The starting design is a 122-residue nanobody (VHH) that rests against helices and adjoining loops of its target, a putative two-component response regulator from Fulvivirga, using all three CDRs and part of its framework. All structures and binding outcomes described here are computational predictions, and none comes from an assay. Numbering runs sequentially along each chain rather than following an antibody scheme.

Target sequence: MKRKKLLIIHKDDSTRREMHNILSHFDFDLVYADDALHGLYAAKSASPDLIISEVNVAILNGLEMCQMIRNDKEIRGIPMILLHNELDLEYIRKAKLIEVNAFLIKPYLDNSLIYAIKSALHEDDLHINKNRRPLRYEDCKVPVLSKVQYA

Starting nanobody: QVQLVESGGGLVQAGGSLRLSCAASGRTISDLIMGWFRQAPGKERDIVAAIFPSGDSTYYADSVKGRFTISRDNAKNTVYLQMNSLKPEDTAVYYCNAIGQDYETGKIKSSWGQGTQVTVSS

A model of the two together, with the target as the first chain:
Amino acid sequence: MKRKKLLIIHKDDSTRREMHNILSHFDFDLVYADDALHGLYAAKSASPDLIISEVNVAILNGLEMCQMIRNDKEIRGIPMILLHNELDLEYIRKAKLIEVNAFLIKPYLDNSLIYAIKSALHEDDLHINKNRRPLRYEDCKVPVLSKVQYA
Amino acid sequence: QVQLVESGGGLVQAGGSLRLSCAASGRTISDLIMGWFRQAPGKERDIVAAIFPSGDSTYYADSVKGRFTISRDNAKNTVYLQMNSLKPEDTAVYYCNAIGQDYETGKIKSSWGQGTQVTVSS
Repeated sequence: MKRKKLLIIHKDDSTRREMHNILSHFDFDLVYADDALHGLYAAKSASPDLIISEVNVAILNGLEMCQMIRNDKEIRGIPMILLHNELDLEYIRKAKLIEVNAFLIKPYLDNSLIYAIKSALHEDDLHINKNRRPLRYEDCKVPVLSKVQYA
Repeated sequence: QVQLVESGGGLVQAGGSLRLSCAASGRTISDLIMGWFRQAPGKERDIVAAIFPSGDSTYYADSVKGRFTISRDNAKNTVYLQMNSLKPEDTAVYYCNAIGQDYETGKIKSSWGQGTQVTVSS
């Protein structure tokens, strides 16, 4: 069975560490990019099964990147999740127009991220990374804060 | 490592046209994402257009759609930006960008040219 490949596009280390801490518990092939142009290259060259990106990334904004992906015949079908640090109805409207699969506002709950990933991949369960301890109930009960805890 | 040199900028009247060139050396551009960005004084560098290596898929910022065309000539190792129907708000320094895997380190790397000034007078 082939591992699902996730491309994570972030502006700073805090988002990268958040994603790593949660997603490393699952059997994913994680690819990181620290700006939108590296993200576009990785999307073309690695053909990920899912793209997760901040809206505020370096070089171009995440919505512009998503539009470029939707314009490319080879990668237009890759599901995408956008992360933003404020509620912005115009960005949400634009994300819907370009068929972004989910739009999450930071801070978000770990379970909200996991649910969005399951939905985008059309998977009922995520495979556990055999080289990592499984997520425990305590790991998933993040307080009212929506963002991922750092390791 | 790729070196990029832009040319073709200048002063042009509103409604006019310019063609920018980006000559690459040190590496072929056939497997690189090539792009044009611009920076007006006091503003951040914004994407204008990009062209993907395989299949030549393209992207254009909304402000330039229908007026600008990005293209590449792999045989000449050169990327072009044809700019038609120019407006004063197109005034900026235009930068060529290349992104791809660095053969020495295996990491994805971005390279920039020095820029070429485009000034559109009303």

The interface is largely hydrophobic. In CDR1, Ile33 lies against target Leu40 and Tyr41. Framework residues Phe37 and Ile47 together cover target Leu37, Ile59, Leu60 and Met68. In CDR2, Phe52 meets target Leu40, Lys44 and Met68, Ser57 hydrogen-bonds to target Asp72, and Tyr59 touches target Gln67 and Met68. In CDR3, Ile99, Gln101 and Ile108 line the target helix at Leu37, His38, Tyr41 and Ala42. Each design below mutates the incumbent, the best nanobody so far, and is compared with it.

The CDR2 mutation p.Ser57Arg is predicted to weaken binding. Serine hydrogen-bonds to target Asp72, whereas the arginine design has no reliable placement on the target. Although arginine could in principle pair with aspartate, it may be too long for this spot, and target Lys44 and Lys73 put positive charge nearby. The starting design remains the incumbent.

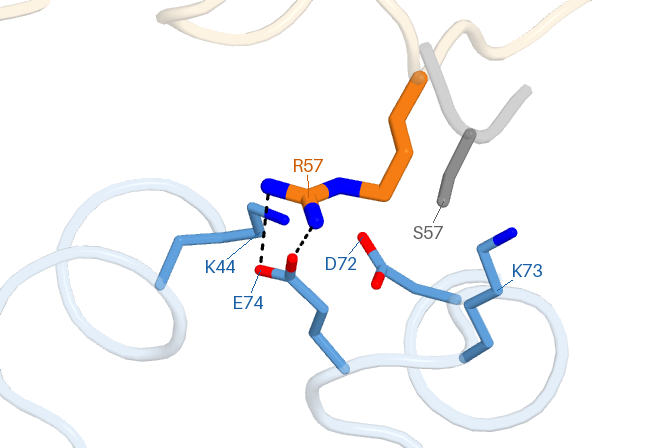
Close-up of p.Ser57Arg near target Lys44, Asp72, Lys73 and Glu74, with the old side chain gray, the new one orange and target residues blue. Throughout, dashed lines are the polar contacts of just the one model drawn; some don't hold up in repeat predictions, and the text doesn't count them.

At the same position, p.Ser57Thr is predicted to strengthen binding and becomes the incumbent. Threonine preserves the hydrogen bond to target Asp72, and its branched side chain may hold the hydroxyl more steadily. Other contacts rearrange: binder Ile47 trades target Met68 for Leu37 and Ile59, binder Tyr59 trades target Gln67 for Leu60, and binder Ile108 loses a backbone hydrogen bond to target His38. The benefit may therefore come partly from how the whole nanobody settles.

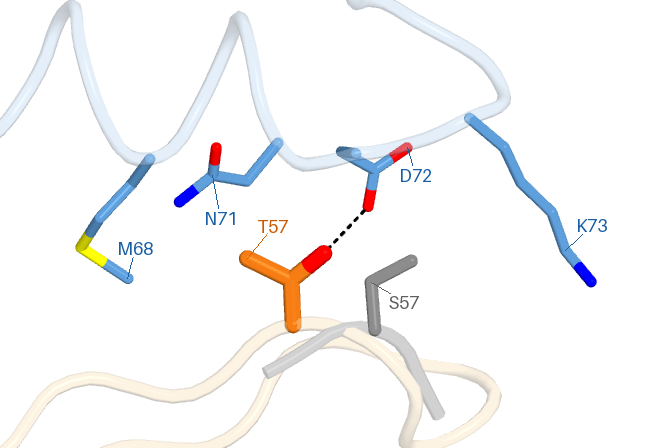
The p.Ser57Thr mutation beside target Met68, Asn71, Asp72 and Lys73.

With p.Asp56Asn, also in CDR2, predicted binding weakens. Aspartate forms a salt bridge with target Lys73, while the similarly sized but neutral asparagine makes no lasting contact. The negative charge seems to be what matters, and Asp56 stays.

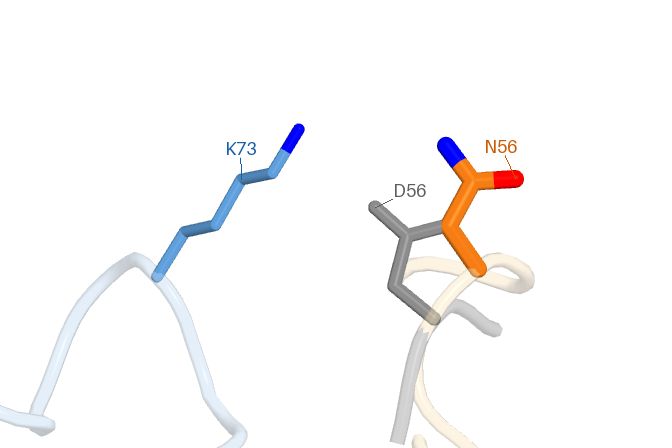
The p.Asp56Asn mutation and target Lys73.

In CDR3, p.Gly100Leu is predicted to weaken binding greatly. Glycine only grazes target Tyr41, and with leucine the complex cannot be modelled with confidence. The side chain may find no room, or the loop may need glycine's backbone freedom.

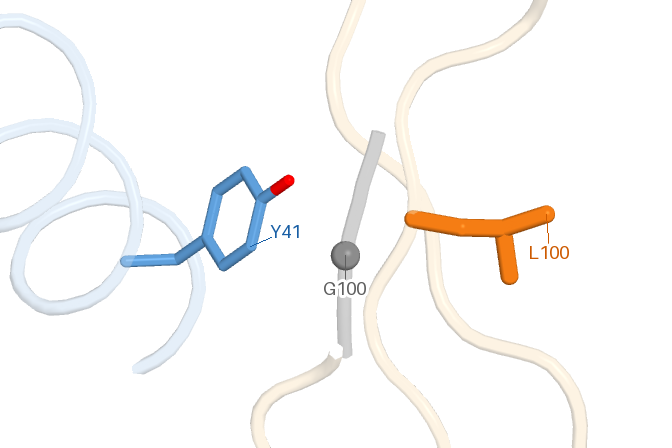
Target Tyr41 with the p.Gly100Leu mutation.

The neighbouring mutation p.Ile99Arg also brings a large predicted weakening. Isoleucine sits against target Leu37, His38 and Tyr41, and the arginine design has no dependable binding mode. Target Asp34 and Asp35 are close, but any attraction to them apparently fails to offset putting a long, charged group on a mostly nonpolar patch.

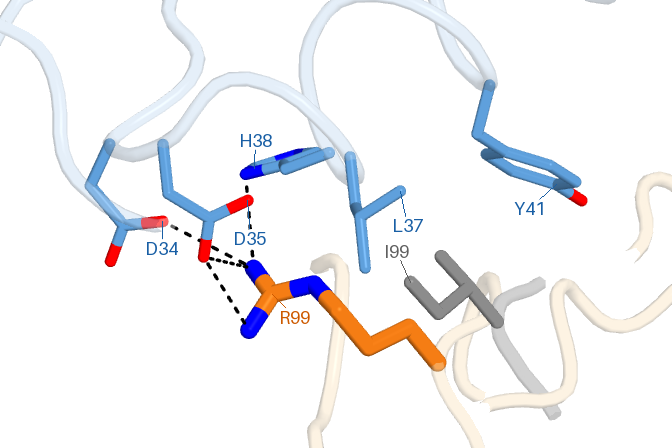
The p.Ile99Arg mutation near target Asp34, Asp35, Leu37, His38 and Tyr41.

Back in CDR2, p.Phe52Ser is predicted to weaken binding sharply. The phenyl ring spans target Leu40, Lys44, Met68 and Asp72, and without it the nanobody's position becomes uncertain. Small, polar serine probably leaves this hydrophobic site unfilled.

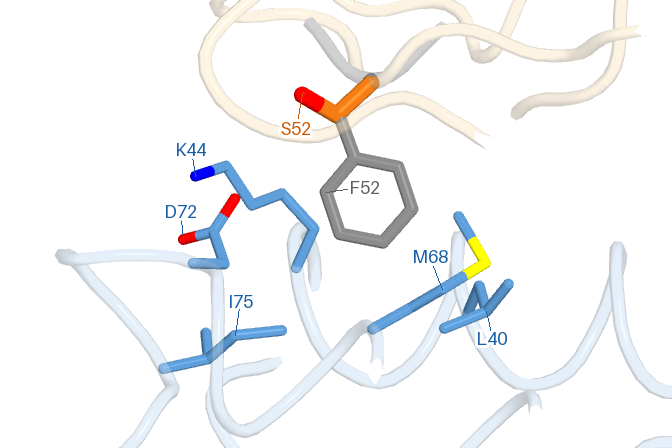
The p.Phe52Ser variant laid onto the earlier design's pose, with target Leu40, Lys44, Met68, Asp72 and Ile75.

Predicted binding is far weaker with p.Gly100Ser. As with leucine, glycine's light touch on target Tyr41 gives way to a complex with no trustworthy arrangement. That even a small side chain is costly suggests very tight space or a backbone conformation that favors glycine, so Gly100 is retained.

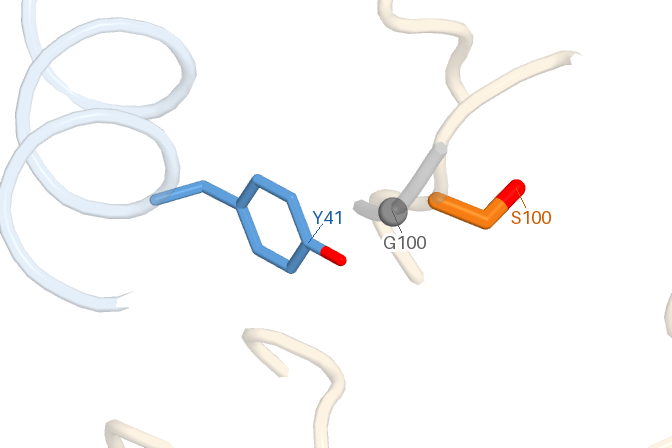
The p.Gly100Ser variant laid onto the earlier design's pose, beside target Tyr41.

In CDR1, p.Ile33Trp is predicted to weaken binding substantially. Isoleucine nestles against target Leu40 and Tyr41, but the tryptophan design finds no convincing fit. The indole is plausibly too large for the space between the chains.

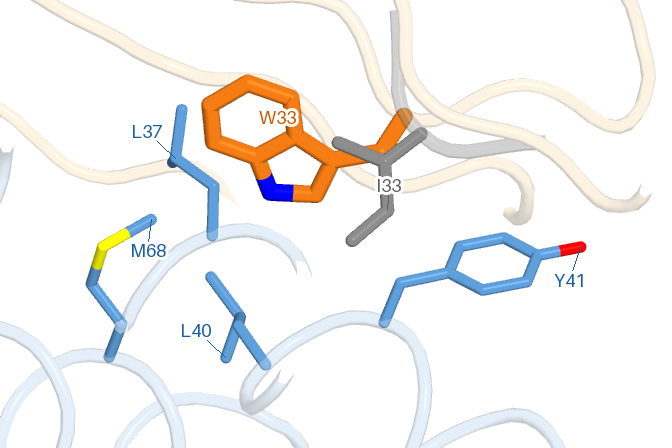
The p.Ile33Trp mutation among target Leu37, Leu40, Tyr41 and Met68.

The mutation p.Ile33Leu is predicted to strengthen binding greatly, and this design, which carries Thr57, is the new incumbent. Leucine touches the same target residues, Leu40 and Tyr41, while binder Phe52 gains target Ile75. These contacts hardly explain so large an effect. Moving the branch point one carbon outward may simply match the helix surface better.

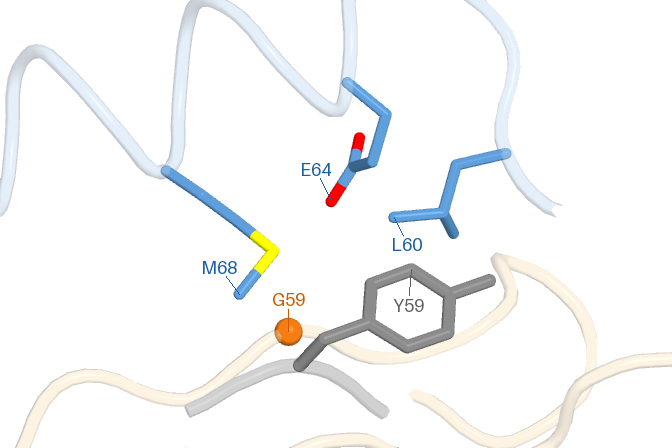
Close-up of p.Tyr59Gly with target Leu60, Glu64 and Met68.



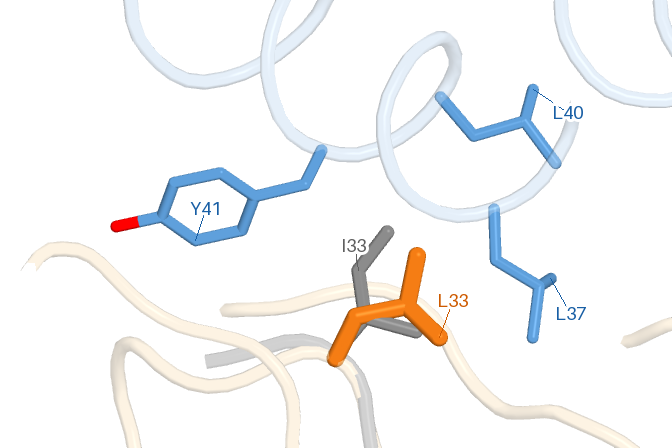
The p.Ile33Leu mutation against target Leu37, Leu40 and Tyr41.

Replacing that leucine, in p.Leu33Glu, is predicted to weaken binding. Glutamate keeps target Tyr41, hydrogen-bonds to its backbone and reaches target Leu37, but gives up Leu40. The new bond probably cannot repay the cost of burying a carboxylate among hydrophobic residues.

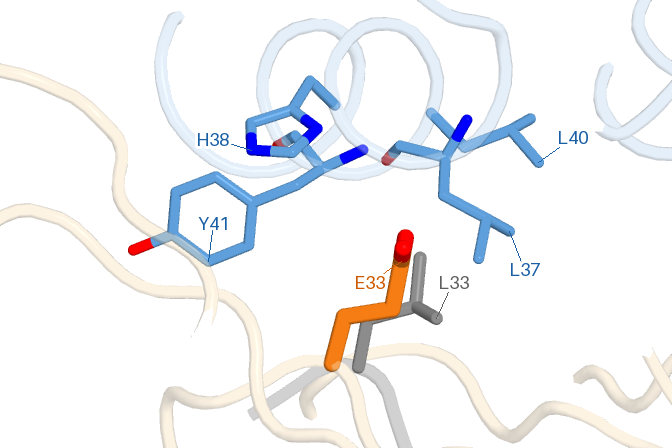
The p.Leu33Glu mutation with target Leu37, His38, Leu40 and Tyr41.

At the base of CDR3, p.Asn97Gly lowers predicted binding strength. Asparagine brushes target Leu37, whereas glycine has no consistent contact, and binder Pro53 also loses its contact with target Lys44. Given its marginal direct role, Asn97 may mainly support the surrounding binder structure, and it is kept.

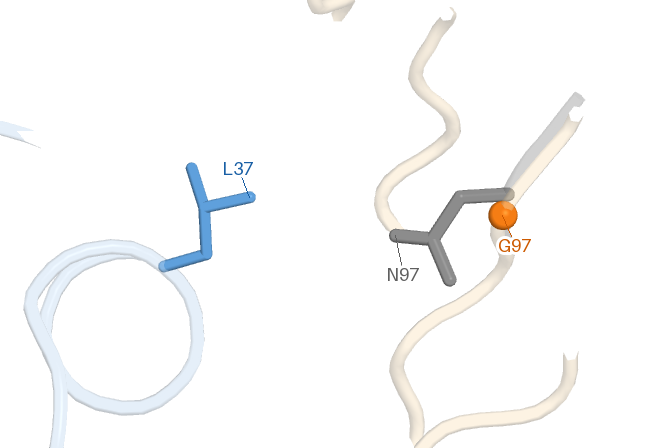
The p.Asn97Gly mutation and target Leu37.

In CDR2, p.Phe52Leu is predicted to strengthen binding, and it joins Leu33 and Thr57 in the incumbent. Leucine retains target Leu40, Met68 and Asp72 and exchanges Ile75 for Lys44. Binder Leu33 now reaches target Leu37, and binder Pro53 gains a backbone hydrogen bond with target Lys44. A smaller side chain that is still hydrophobic may let the loops seat more closely without leaving the gap suspected for serine.

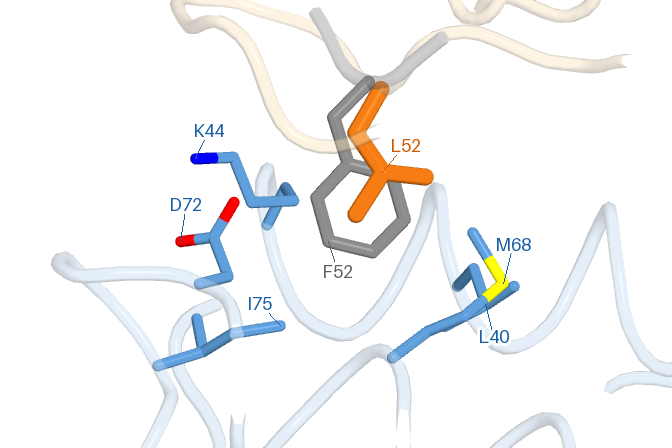
The p.Phe52Leu mutation among target Leu40, Lys44, Met68, Asp72 and Ile75.

On this background, p.Leu33Trp is predicted to weaken binding severely. Leucine fits against target Leu37, Leu40 and Tyr41, while tryptophan again leaves the docking uncertain. Shrinking binder residue 52 does not appear to have made room for an indole.

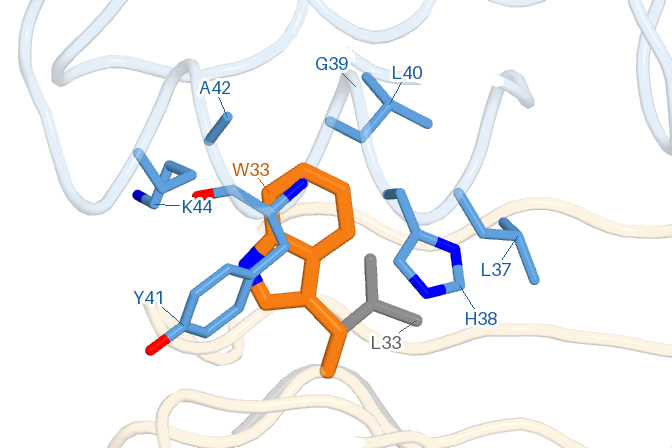
The p.Leu33Trp variant laid onto the earlier design's pose, with target residues including Leu37, Leu40, Tyr41 and Lys44.

The CDR3 mutation p.Ile108Pro leaves predicted binding about the same. Isoleucine contacts target His38 and Tyr41, and proline keeps only Tyr41. Binder Tyr59 also loses its packing against target Glu64, as does binder Gln101 against target Tyr41. These contacts seem individually dispensable, but with no gain the incumbent keeps Ile108.

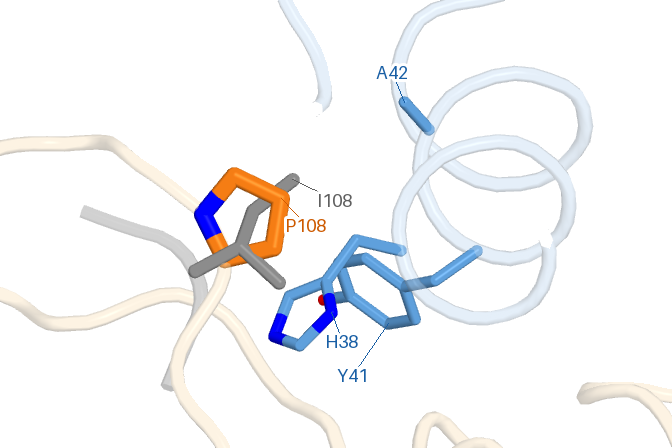
The p.Ile108Pro mutation beside target His38, Tyr41 and Ala42.

Predicted binding is essentially unchanged by p.Leu52Met. Methionine covers target Leu40, Lys44 and Met68 as leucine does, though it no longer touches Asp72. The site appears to accept either medium-sized nonpolar side chain, and Leu52 stays.

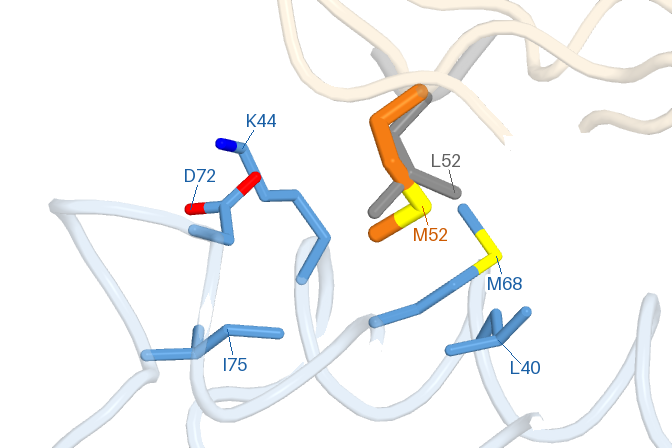
The p.Leu52Met mutation with target Leu40, Lys44, Met68, Asp72 and Ile75.

In CDR2, p.Tyr59Asn is predicted to weaken binding. Tyrosine lies across target Leu60, Glu64 and Met68 and hydrogen-bonds to Glu64. Asparagine reaches only Met68, and the nanobody shifts on the target. As with glycine, the likely cause is loss of the ring's breadth and reach.

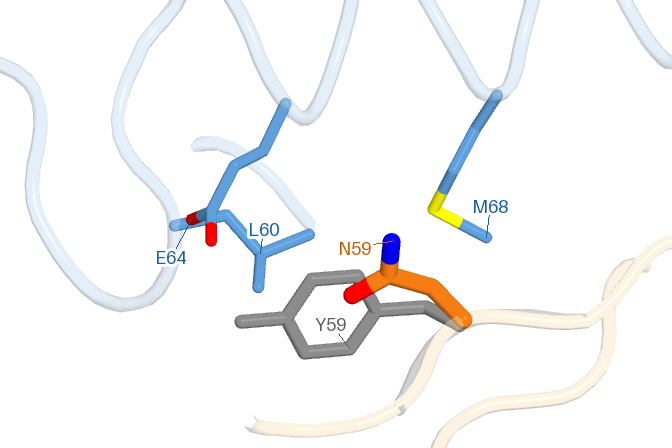
The p.Tyr59Asn mutation near target Leu60, Glu64 and Met68, with the old binder laid onto the new pose.

The best design overall is p.Ile33Leu/p.Phe52Leu/p.Ser57Thr. It is predicted to bind far more strongly than the start, and its interface is modelled with confidence.

Final nanobody: QVQLVESGGGLVQAGGSLRLSCAASGRTISDLLMGWFRQAPGKERDIVAAILPSGDTTYYADSVKGRFTISRDNAKNTVYLQMNSLKPEDTAVYYCNAIGQDYETGKIKSSWGQGTQVTVSS

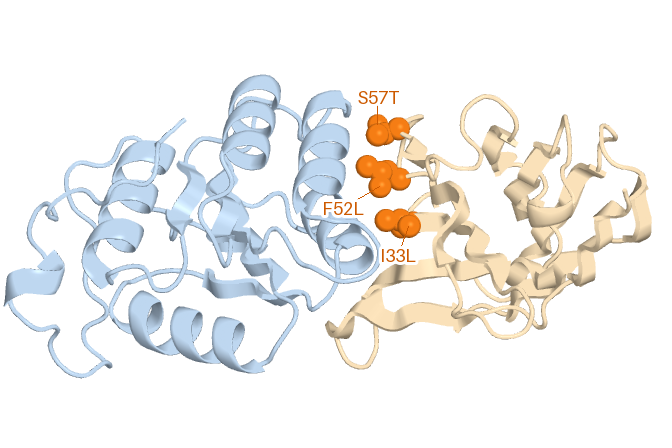
The whole final complex, with the target pale blue, the binder pale orange and side chains that differ from the start as orange spheres.

For this target, the predictions favor well-fitted hydrophobic side chains over the patch formed by its Leu37, Leu40, Tyr41 and Met68. On the binder, that means leucine at 33, leucine or methionine at 52, isoleucine at 99 and tyrosine at 59. Framework Phe37 and Ile47 cover target Leu37 and Ile59, though neither was varied. At the polar rim, the predictions favor binder Thr57 facing target Asp72 and binder Asp56 facing target Lys73. Binder Gly100 and Asn97 are best kept despite their light contact, while position 108 accepts isoleucine or proline. The changes to avoid are tryptophan or glutamate at 33, arginine at 57 or 99, serine at 52, small residues at 59 and, judging from serine and leucine, a side chain at 100.